The starting design is a nanobody that rests its CDR2 and CDR3 loops against a Holliday junction resolvase, an enzyme that cuts four-way DNA junctions.

Target sequence: MPIKTYHKGARAERELIHFLNARGFSCVRSASSGGYMYPVDVVAMKKDVILTFEIKSWAKKPKLDKSKMARFKEWSANAGAFPFLAWYNENRWRFLTLKQAEENQYEDENWMSLDNLISVFGV

Starting nanobody: EVQLVESGGGLVEAGGSLRLSCVASGLTSNRPMMAWFRQVPGQEREFVSHILWIDGSTYYADSVKGRFTISRDNAKNAMYLQMNELKPDDTAVYYCAAATKPYRPSKLLERADFWGQGTQVTVSS

This is the structural model for those sequences.
């Protein structure tokens, strides 16, 4: 893993956690750099709501590969969590639900903002 | 102001089918989840199925998986439960519920914000 890519990903995870913490979520991040053991980058919890995130901080719009998606889906379903693909780019967050990703619904209008996510899922 | 009205219940023989409807009125921008529960007299309400409004994701209790199908019609503000292969154990009052947050299924009974009046389903052997 290139050092620069790893540090950018970890910074993005920390920034999302800080934003969610400020809004009353308790968050944990995966300590593992390997994807197959821990298919979820961040877990956020508030009251009886659980959200799971796969985080990408790429310049281009991400798409989730099928094997990663399957592991992410299973882990999240076992936890009763609602899974998202989270994209950080140009100093802003955008979120797509895993179901939208499975259905190849990556059009710009389908991505929700951080404020929209909190409005829908924050307690 | 917010009302959920169930319909479609009735008497059916084992192995038969019914389709329940729940029409919502007064619900506005913050309906992230709708669900079906059922209740046998003297027992607590039991989770049946839910649908997440934002993306249509569904979840089912193990006891109904493969037999029941939840769906929605955003234009009509309606949710449906197609119940196939009905068994006497499915006899209950079925309730529509709505929550403003996507609570875990195990907490939805405690956290639901709105409930309908219920519709009776009776499955004879």
């Amino acid at each position: 893993m290139p050092i620069k890519t790893y540090h950018k990903g970890a910074r993005a995870e920390r920034e999302l956690i800080h934003f969610l913490n400020a809004r009353g979520f308790s968050c944990v991040r995966s300590a593992s750099s390997g994807g197959y053991m821990y298919p979820v980058d961040v877990v956020a919890m508030k009251k009886d709501v659980i959200l799971t995130f796969e985080i990408k901080s790429w310049a281009k719009k991400p798409k989730l590969d099928k094997s990663k998606m399957a592991r992410f889906k299973e882990w999240s379903a076992n936890a009763g969590a609602f899974p998202f693909l989270a994209w950080y780019n140009e100093n802003r967050w955008r979120f797509l639900t895993l179901k939208q990703a499975e259905e190849n619904q990556y059009e710009d209008e389908n991505w929700m903002s951080l404020d929209n996510l909190i409005s829908v899922f924050g307690v | 102001e917010v009302q959920l009205v169930e319909s479609g219940g009735g008497l059916v023989e084992a192995g038969g089918s019914l389709r329940l409807s729940c029409v919502a009125s007064g619900l506005t921008s913050n309906r992230p989840m709708m669900a079906w529960f059922r209740q046998v007299p003297g027992q607590e309400r039991e989770f049946v199925s839910h649908i997440l409004w934002i993306d249509g994701s569904t979840y089912y209790a193990d006891s109904v998986k493969g037999r029941f199908t939840i769906s929605r019609d955003n234009a009509k503000n309606a949710m449906y439960l197609q119940m196939n292969e009905l068994k006497p154990d499915d006899t209950a009052v079925y309730y529509c519920a709505a929550a403003t947050k996507p609570y875990r299924p195990s907490k939805l009974l405690e956290r639901a914000d709105f409930w309908g009046q219920g519709t009776q389903v009776t499955v004879s052997s």

Residues are numbered sequentially along each chain, without an antibody numbering scheme. The binder's CDR2 lies against the target's Phe82, Thr97, Lys99, Met112 and Val120, while its CDR3 reaches from the target's Lys47 and Asp48 to the C-terminal tail. All structures and outcomes here are computed, and none has been checked by experiment. Each step modifies the best design so far and is compared with it.

Hypothetically, would Asp55Gly make this binder worse at binding or better? Worse, by prediction, so it is dropped. Asp55 in CDR2 hydrogen-bonds to the target's Thr97 and lies against its Lys99. Glycine has no side chain to do either and may loosen the loop; the variant finds no reliable placement.

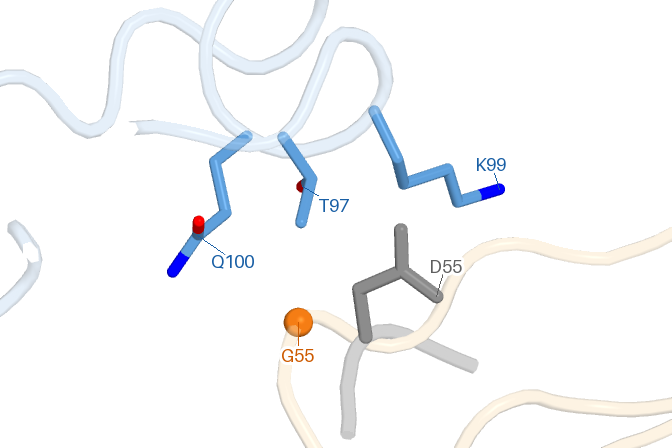
Asp55Gly beside the target's Thr97, Lys99 and Gln100, with the old side chain gray, the new residue orange and target residues blue. Here and below, any dashes link polar atoms that lie close in one sampled model; some don't hold up in repeat predictions, and the text doesn't count them.

With Pro102Ser + Tyr103Trp, does the binder become less sticky? Yes, it is predicted to be less sticky, and the pair is discarded. In CDR3, Pro102 touches the target's Val49, Phe82 and Phe121, and Tyr103 its Asp48, Val49 and Val123. Adding polarity and bulk may disturb this largely nonpolar fit, but the variant's position is too uncertain to tell.

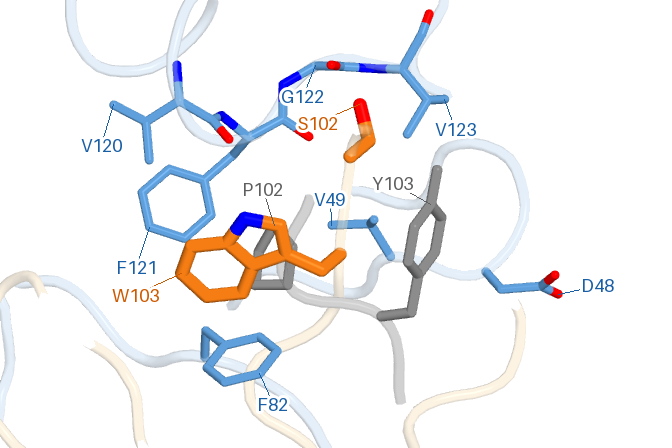
Pro102Ser + Tyr103Trp, laid onto the earlier pose, near the target's Asp48, Val49, Phe82 and Phe121.

Could Asn30Arg weaken the interaction? Unlikely; it is expected to stay similar, and Asn30 remains. The longer CDR1 side chain rests on the target's Val120, which asparagine only grazes. Meanwhile the binder's Lys101 loses its hydrogen bond to the target's Gly122 backbone, perhaps cancelling the gain.

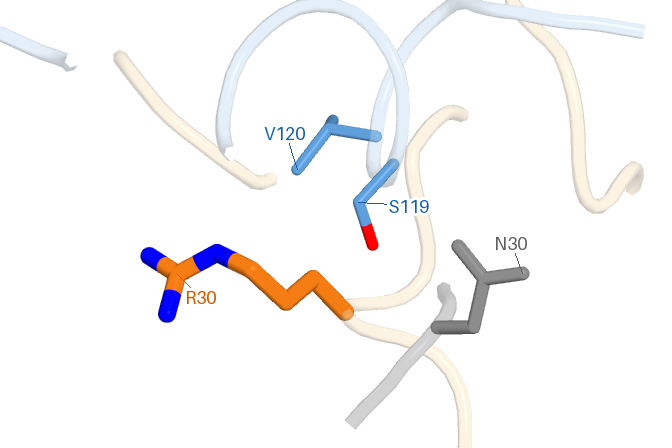
Asn30Arg near the target's Ser119 and Val120.

True or false: Met33Lys + Arg104Tyr would cost the binder some binding. True, much predicted binding is lost, and neither is kept. Met33 in CDR1 lies on the target's Phe82, and Arg104 in CDR3 forms a salt bridge and a backbone hydrogen bond with the target's Asp48. The pair brings charge toward an aromatic ring and removes it beside an acid. Either could explain the lack of a convincing docked arrangement.

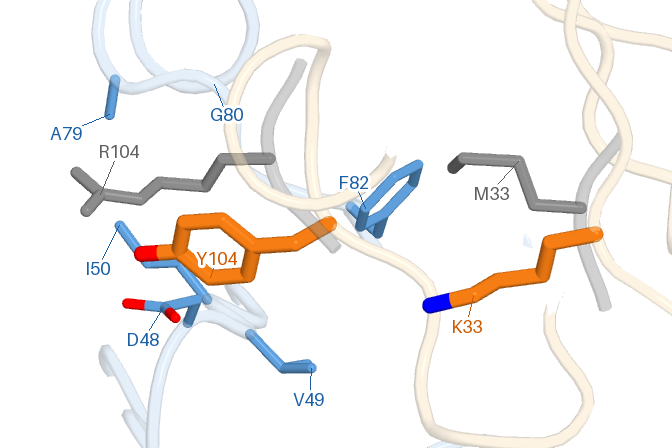
Met33Lys + Arg104Tyr, laid onto the earlier pose, near the target's Asp48, Ile50 and Phe82.

Which better describes the Pro102Ala variant: a stronger binder or a weaker one? A much stronger one by prediction, and it becomes the best design so far. Alanine gives up the target's Val49, keeps its Phe82 and Phe121, and gains a backbone hydrogen bond with its Val120. Proline lacks a backbone NH to donate, so freeing that group is a plausible cause. The binder's Asp55 and Ser57 also gain contact with the target's Gln100 and Lys99, respectively.

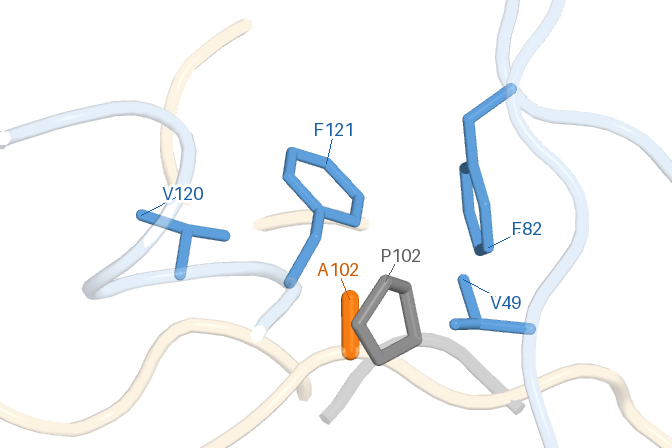
Pro102Ala among the target's Val49, Phe82, Val120 and Phe121.

Would Asp55Ala + Ala102Pro make binding worse or better? Far worse in the prediction, so both are rejected. Alanine cannot hydrogen-bond to the target's Thr97 as aspartate does, and proline presumably forfeits the backbone bond to its Val120. No dependable complex emerges, and the two effects cannot be separated.

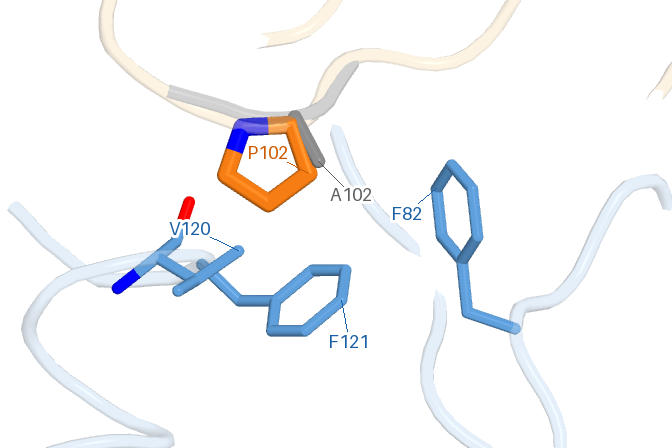
Ala102Pro, laid onto the earlier pose, near the target's Phe82, Val120 and Phe121.

Does Ser57Trp leave the binder less sticky? Yes, less sticky as modelled, so serine stays. In CDR2, serine touches the target's Lys99, while tryptophan also reaches its Lys73 and Leu98. The extra contact does not help, possibly because the large ring crowds this spot.

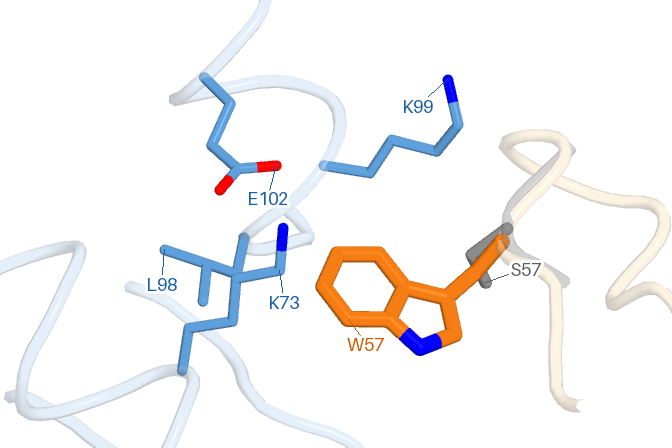
Ser57Trp near the target's Lys73, Leu98 and Lys99.

Could Arg104Glu weaken the interaction? Yes, it is predicted to, and arginine is retained. Glutamate preserves the backbone hydrogen bond with the target's Asp48 but loses its Val49 and Ile50, and the binder's Tyr103 also slips off Asp48. Placing one acid beside another probably contributes.

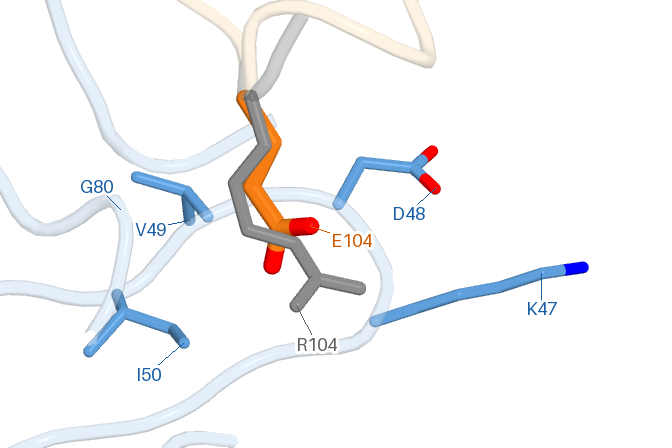
Arg104Glu beside the target's Asp48, Val49 and Ile50.

True or false: Met33Gln + Lys107Arg would cost some binding. False; predicted binding improves, and both carry forward. Gln33 only brushes the target's Phe82. In CDR3, Arg107 turns lysine's simple contact with the target's Asp48 into a salt bridge, despite approaching the target's positive Lys47. The binder's Ala102 leaves Phe82 and gains a backbone hydrogen bond with the target's Gly122. These new bonds may explain the gain, though neither substitution is tested alone.

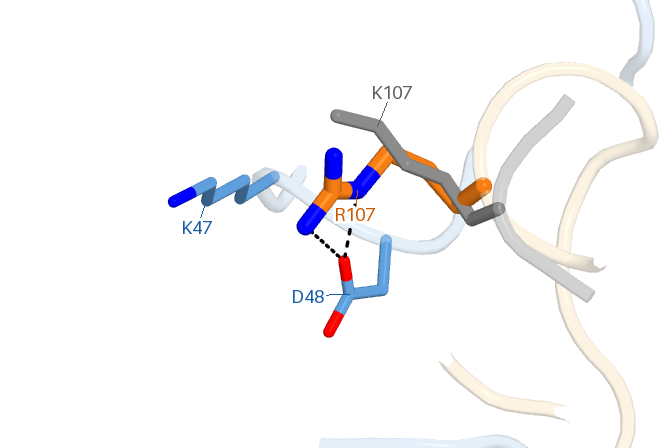
Lys107Arg beside the target's Lys47 and Asp48.

Is the Ala102Leu + Arg104Thr variant a stronger binder or a weaker one? Neither; it is predicted to bind about equally and is not adopted. Leucine adds contact with the target's Phe82 and Val120, keeping the backbone bond to Val120 but losing that to Gly122. Threonine retains the backbone pairing with the target's Asp48 and still touches its Val49 and Ile50, trading arginine's hydrogen bond to the target's Lys47 backbone for one to Asp48's. Gains and losses may balance.

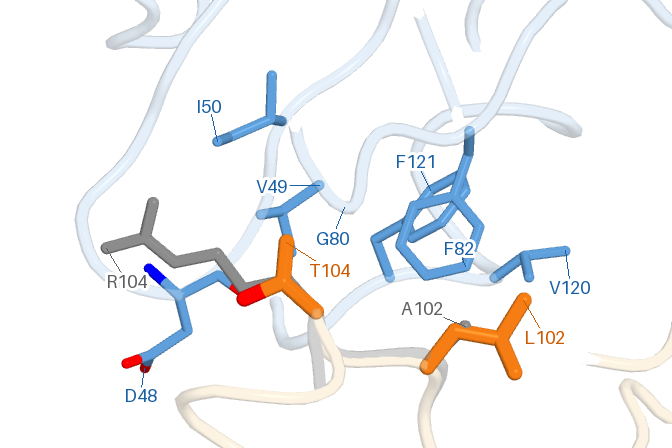
Ala102Leu + Arg104Thr near the target's Asp48, Ile50, Phe82 and Val120.

Would Ile54Leu make the binder worse or better? Better, by prediction, and leucine is kept. Isoleucine in CDR2 hardly reaches the target's Met112 and Val120, whereas leucine settles against both. Branching farther from the backbone seems to suit this hydrophobic patch.

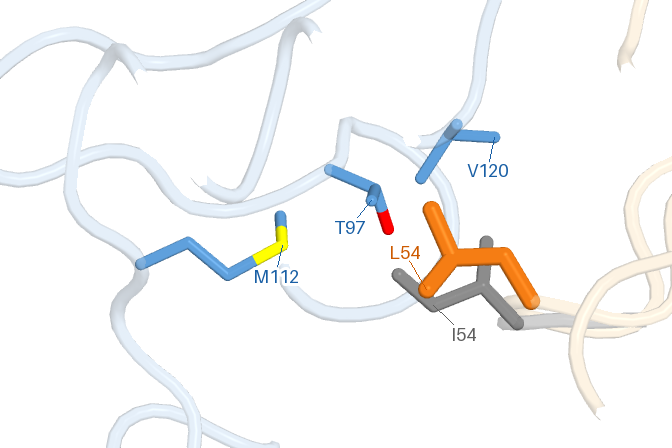
Ile54Leu near the target's Thr97, Met112 and Val120.

With Leu52Ile, does the binder become less sticky? Yes, its predicted grip weakens, so Leu52 stays. This CDR2 residue still touches the target's Phe82 and adds its Phe121, and the binder's Ala102 regains Phe82. The contacts do not explain the decline.

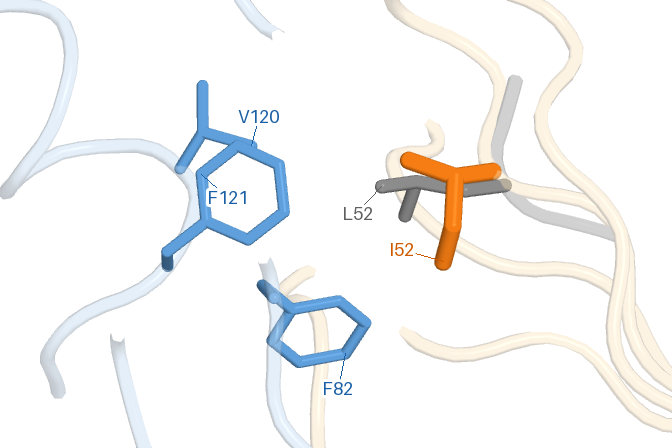
Leu52Ile near the target's Phe82, Val120 and Phe121.

Could Ser57Glu + Pro105Ser weaken the interaction? Yes, greatly by prediction, and the pair is set aside. Ser57 touches the target's Lys99, and Pro105 in CDR3 sits on its Gly80. Glutamate might seem a good partner for lysine, yet the variant has no trustworthy binding position. Its greater size or the loss of proline's rigidity could be responsible.

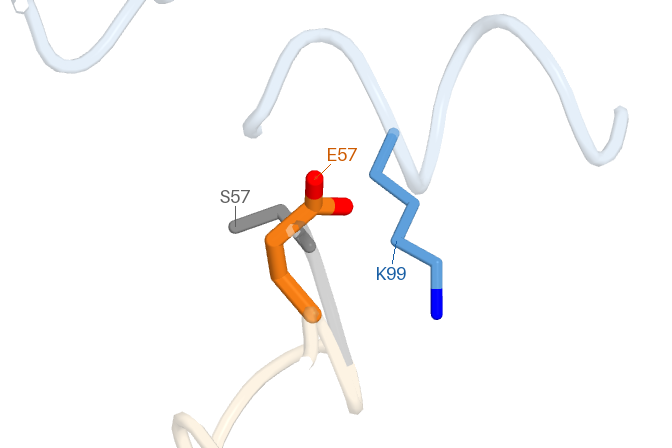
Ser57Glu beside the target's Lys99.

True or false: Tyr103Ile would cost some binding. True, the predicted loss is large, and tyrosine stays. Tyrosine spans the target's Asp48 and Gly122, but isoleucine reaches only Asp48, and the binder's Ala102 loses its backbone bond with Gly122. The ring probably helps hold CDR3 against the target's tail.

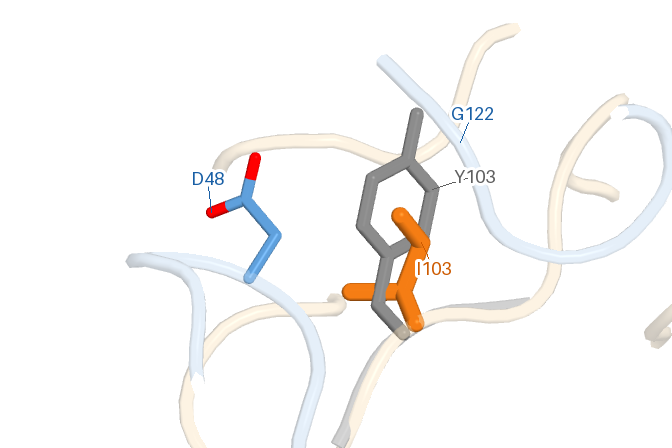
Tyr103Ile near the target's Asp48 and Gly122.

Does Arg111Lys give a stronger binder or a weaker one? Neither; computed binding is about the same, so arginine remains. Both side chains form a salt bridge from CDR3 to the target's Asp48, suggesting that either positive charge serves. Lysine avoids the close approach to the target's Lys47, without evident benefit.

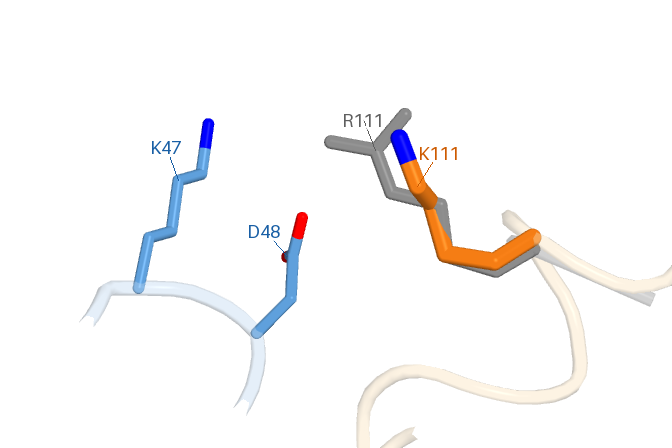
Arg111Lys beside the target's Lys47 and Asp48.

Would Tyr103Trp + Arg107Glu make binding worse or better? Far worse as modelled, and neither is kept. Glutamate replaces the salt bridge to the target's Asp48 with a like-charge encounter. Tryptophan touches the target's Val123 instead of its Gly122, and the binder's Ala102 loses its backbone bond to Gly122. Both substitutions may contribute.

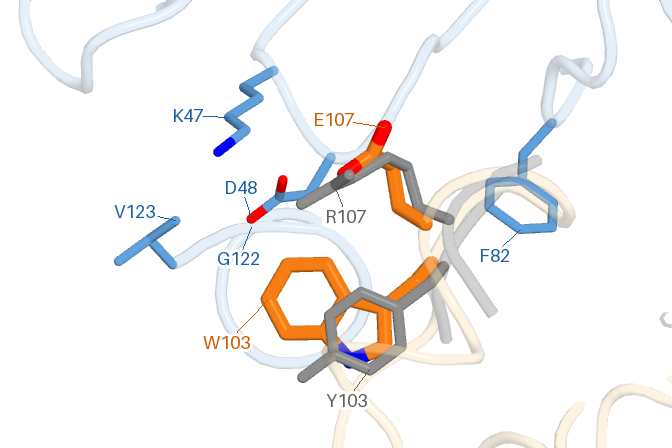
Tyr103Trp + Arg107Glu near the target's Asp48, Gly122 and Val123.

Is the binder less sticky with Gln33Leu + Leu52Val? Yes, much less by prediction, so the pair is dropped. Leu33 makes no lasting contact, while the shorter Val52 still touches the target's Phe82. The binder's Lys101 leaves the target's Phe121 and Gly122, and Ala102 loses its bond to Gly122, suggesting an indirect disturbance of CDR3.

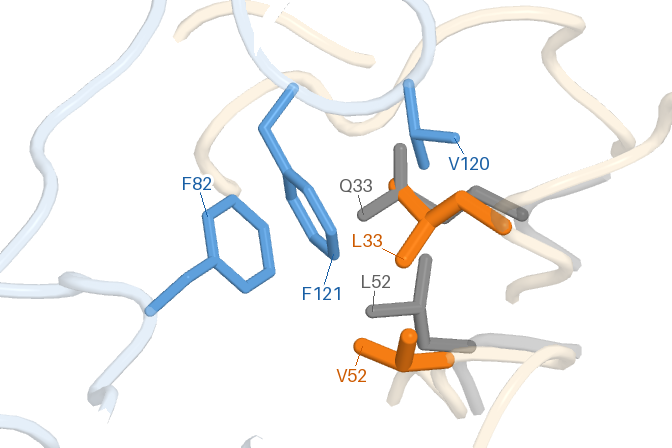
Gln33Leu + Leu52Val near the target's Phe82, Val120 and Phe121.

Could Pro32His + Ser57Ala weaken the interaction? Unlikely; it is predicted to strengthen it, and both are kept. Neither proline nor histidine at CDR1 position 32 steadily touches the target, and alanine meets the target's Lys99 as serine does. The contacts leave the gain unexplained, and neither substitution can take sole credit.

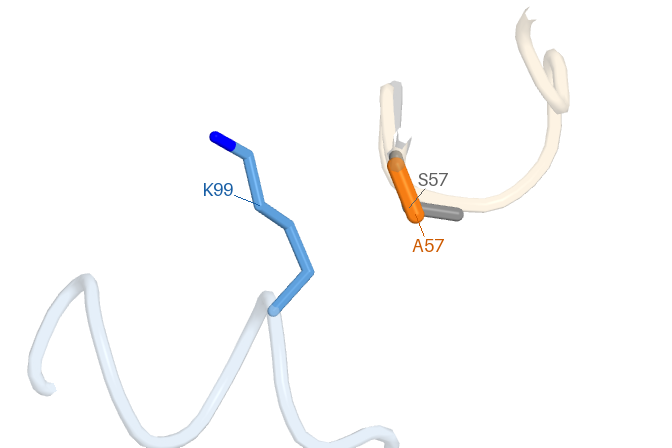
Ser57Ala beside the target's Lys99.

The best design overall carries Pro32His + Met33Gln + Ile54Leu + Ser57Ala + Pro102Ala + Lys107Arg. It is predicted to bind far better than the start, with a confidently modelled interface.

Final nanobody: EVQLVESGGGLVEAGGSLRLSCVASGLTSNRHQMAWFRQVPGQEREFVSHILWLDGATYYADSVKGRFTISRDNAKNAMYLQMNELKPDDTAVYYCAAATKAYRPSRLLERADFWGQGTQVTVSS

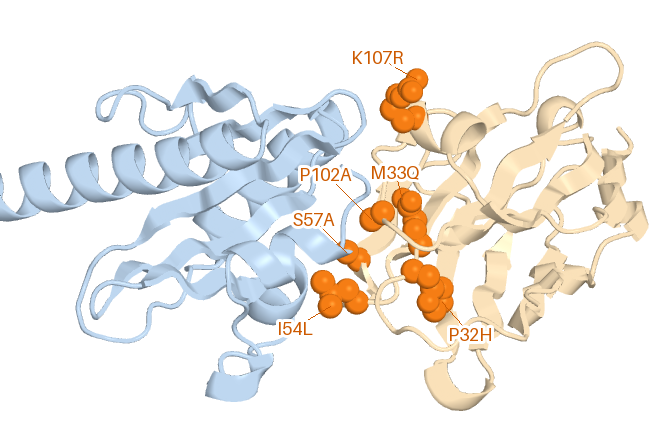
The final complex, with the target pale blue, the binder pale orange and side chains that differ from the start as orange spheres.

The predictions favor a CDR3 that grips both the target's Asp48 loop and its tail. Binder position 102 does well with alanine, whose backbone pairs with the target's Val120 and Gly122, and position 103 with tyrosine. Around the target's Asp48, they favor backbone pairing from position 104, arginine at 107 and either arginine or lysine at 111. In CDR2, they favor Leu52 on the target's Phe82, Leu54 on its Met112 and Val120, Asp55 bonded to its Thr97, and a small residue at 57 beside its Lys99. They argue against acids facing the target's Asp48 and, in the binder, against proline at 102, bulk at 57, and replacing Leu52, Asp55 or Tyr103.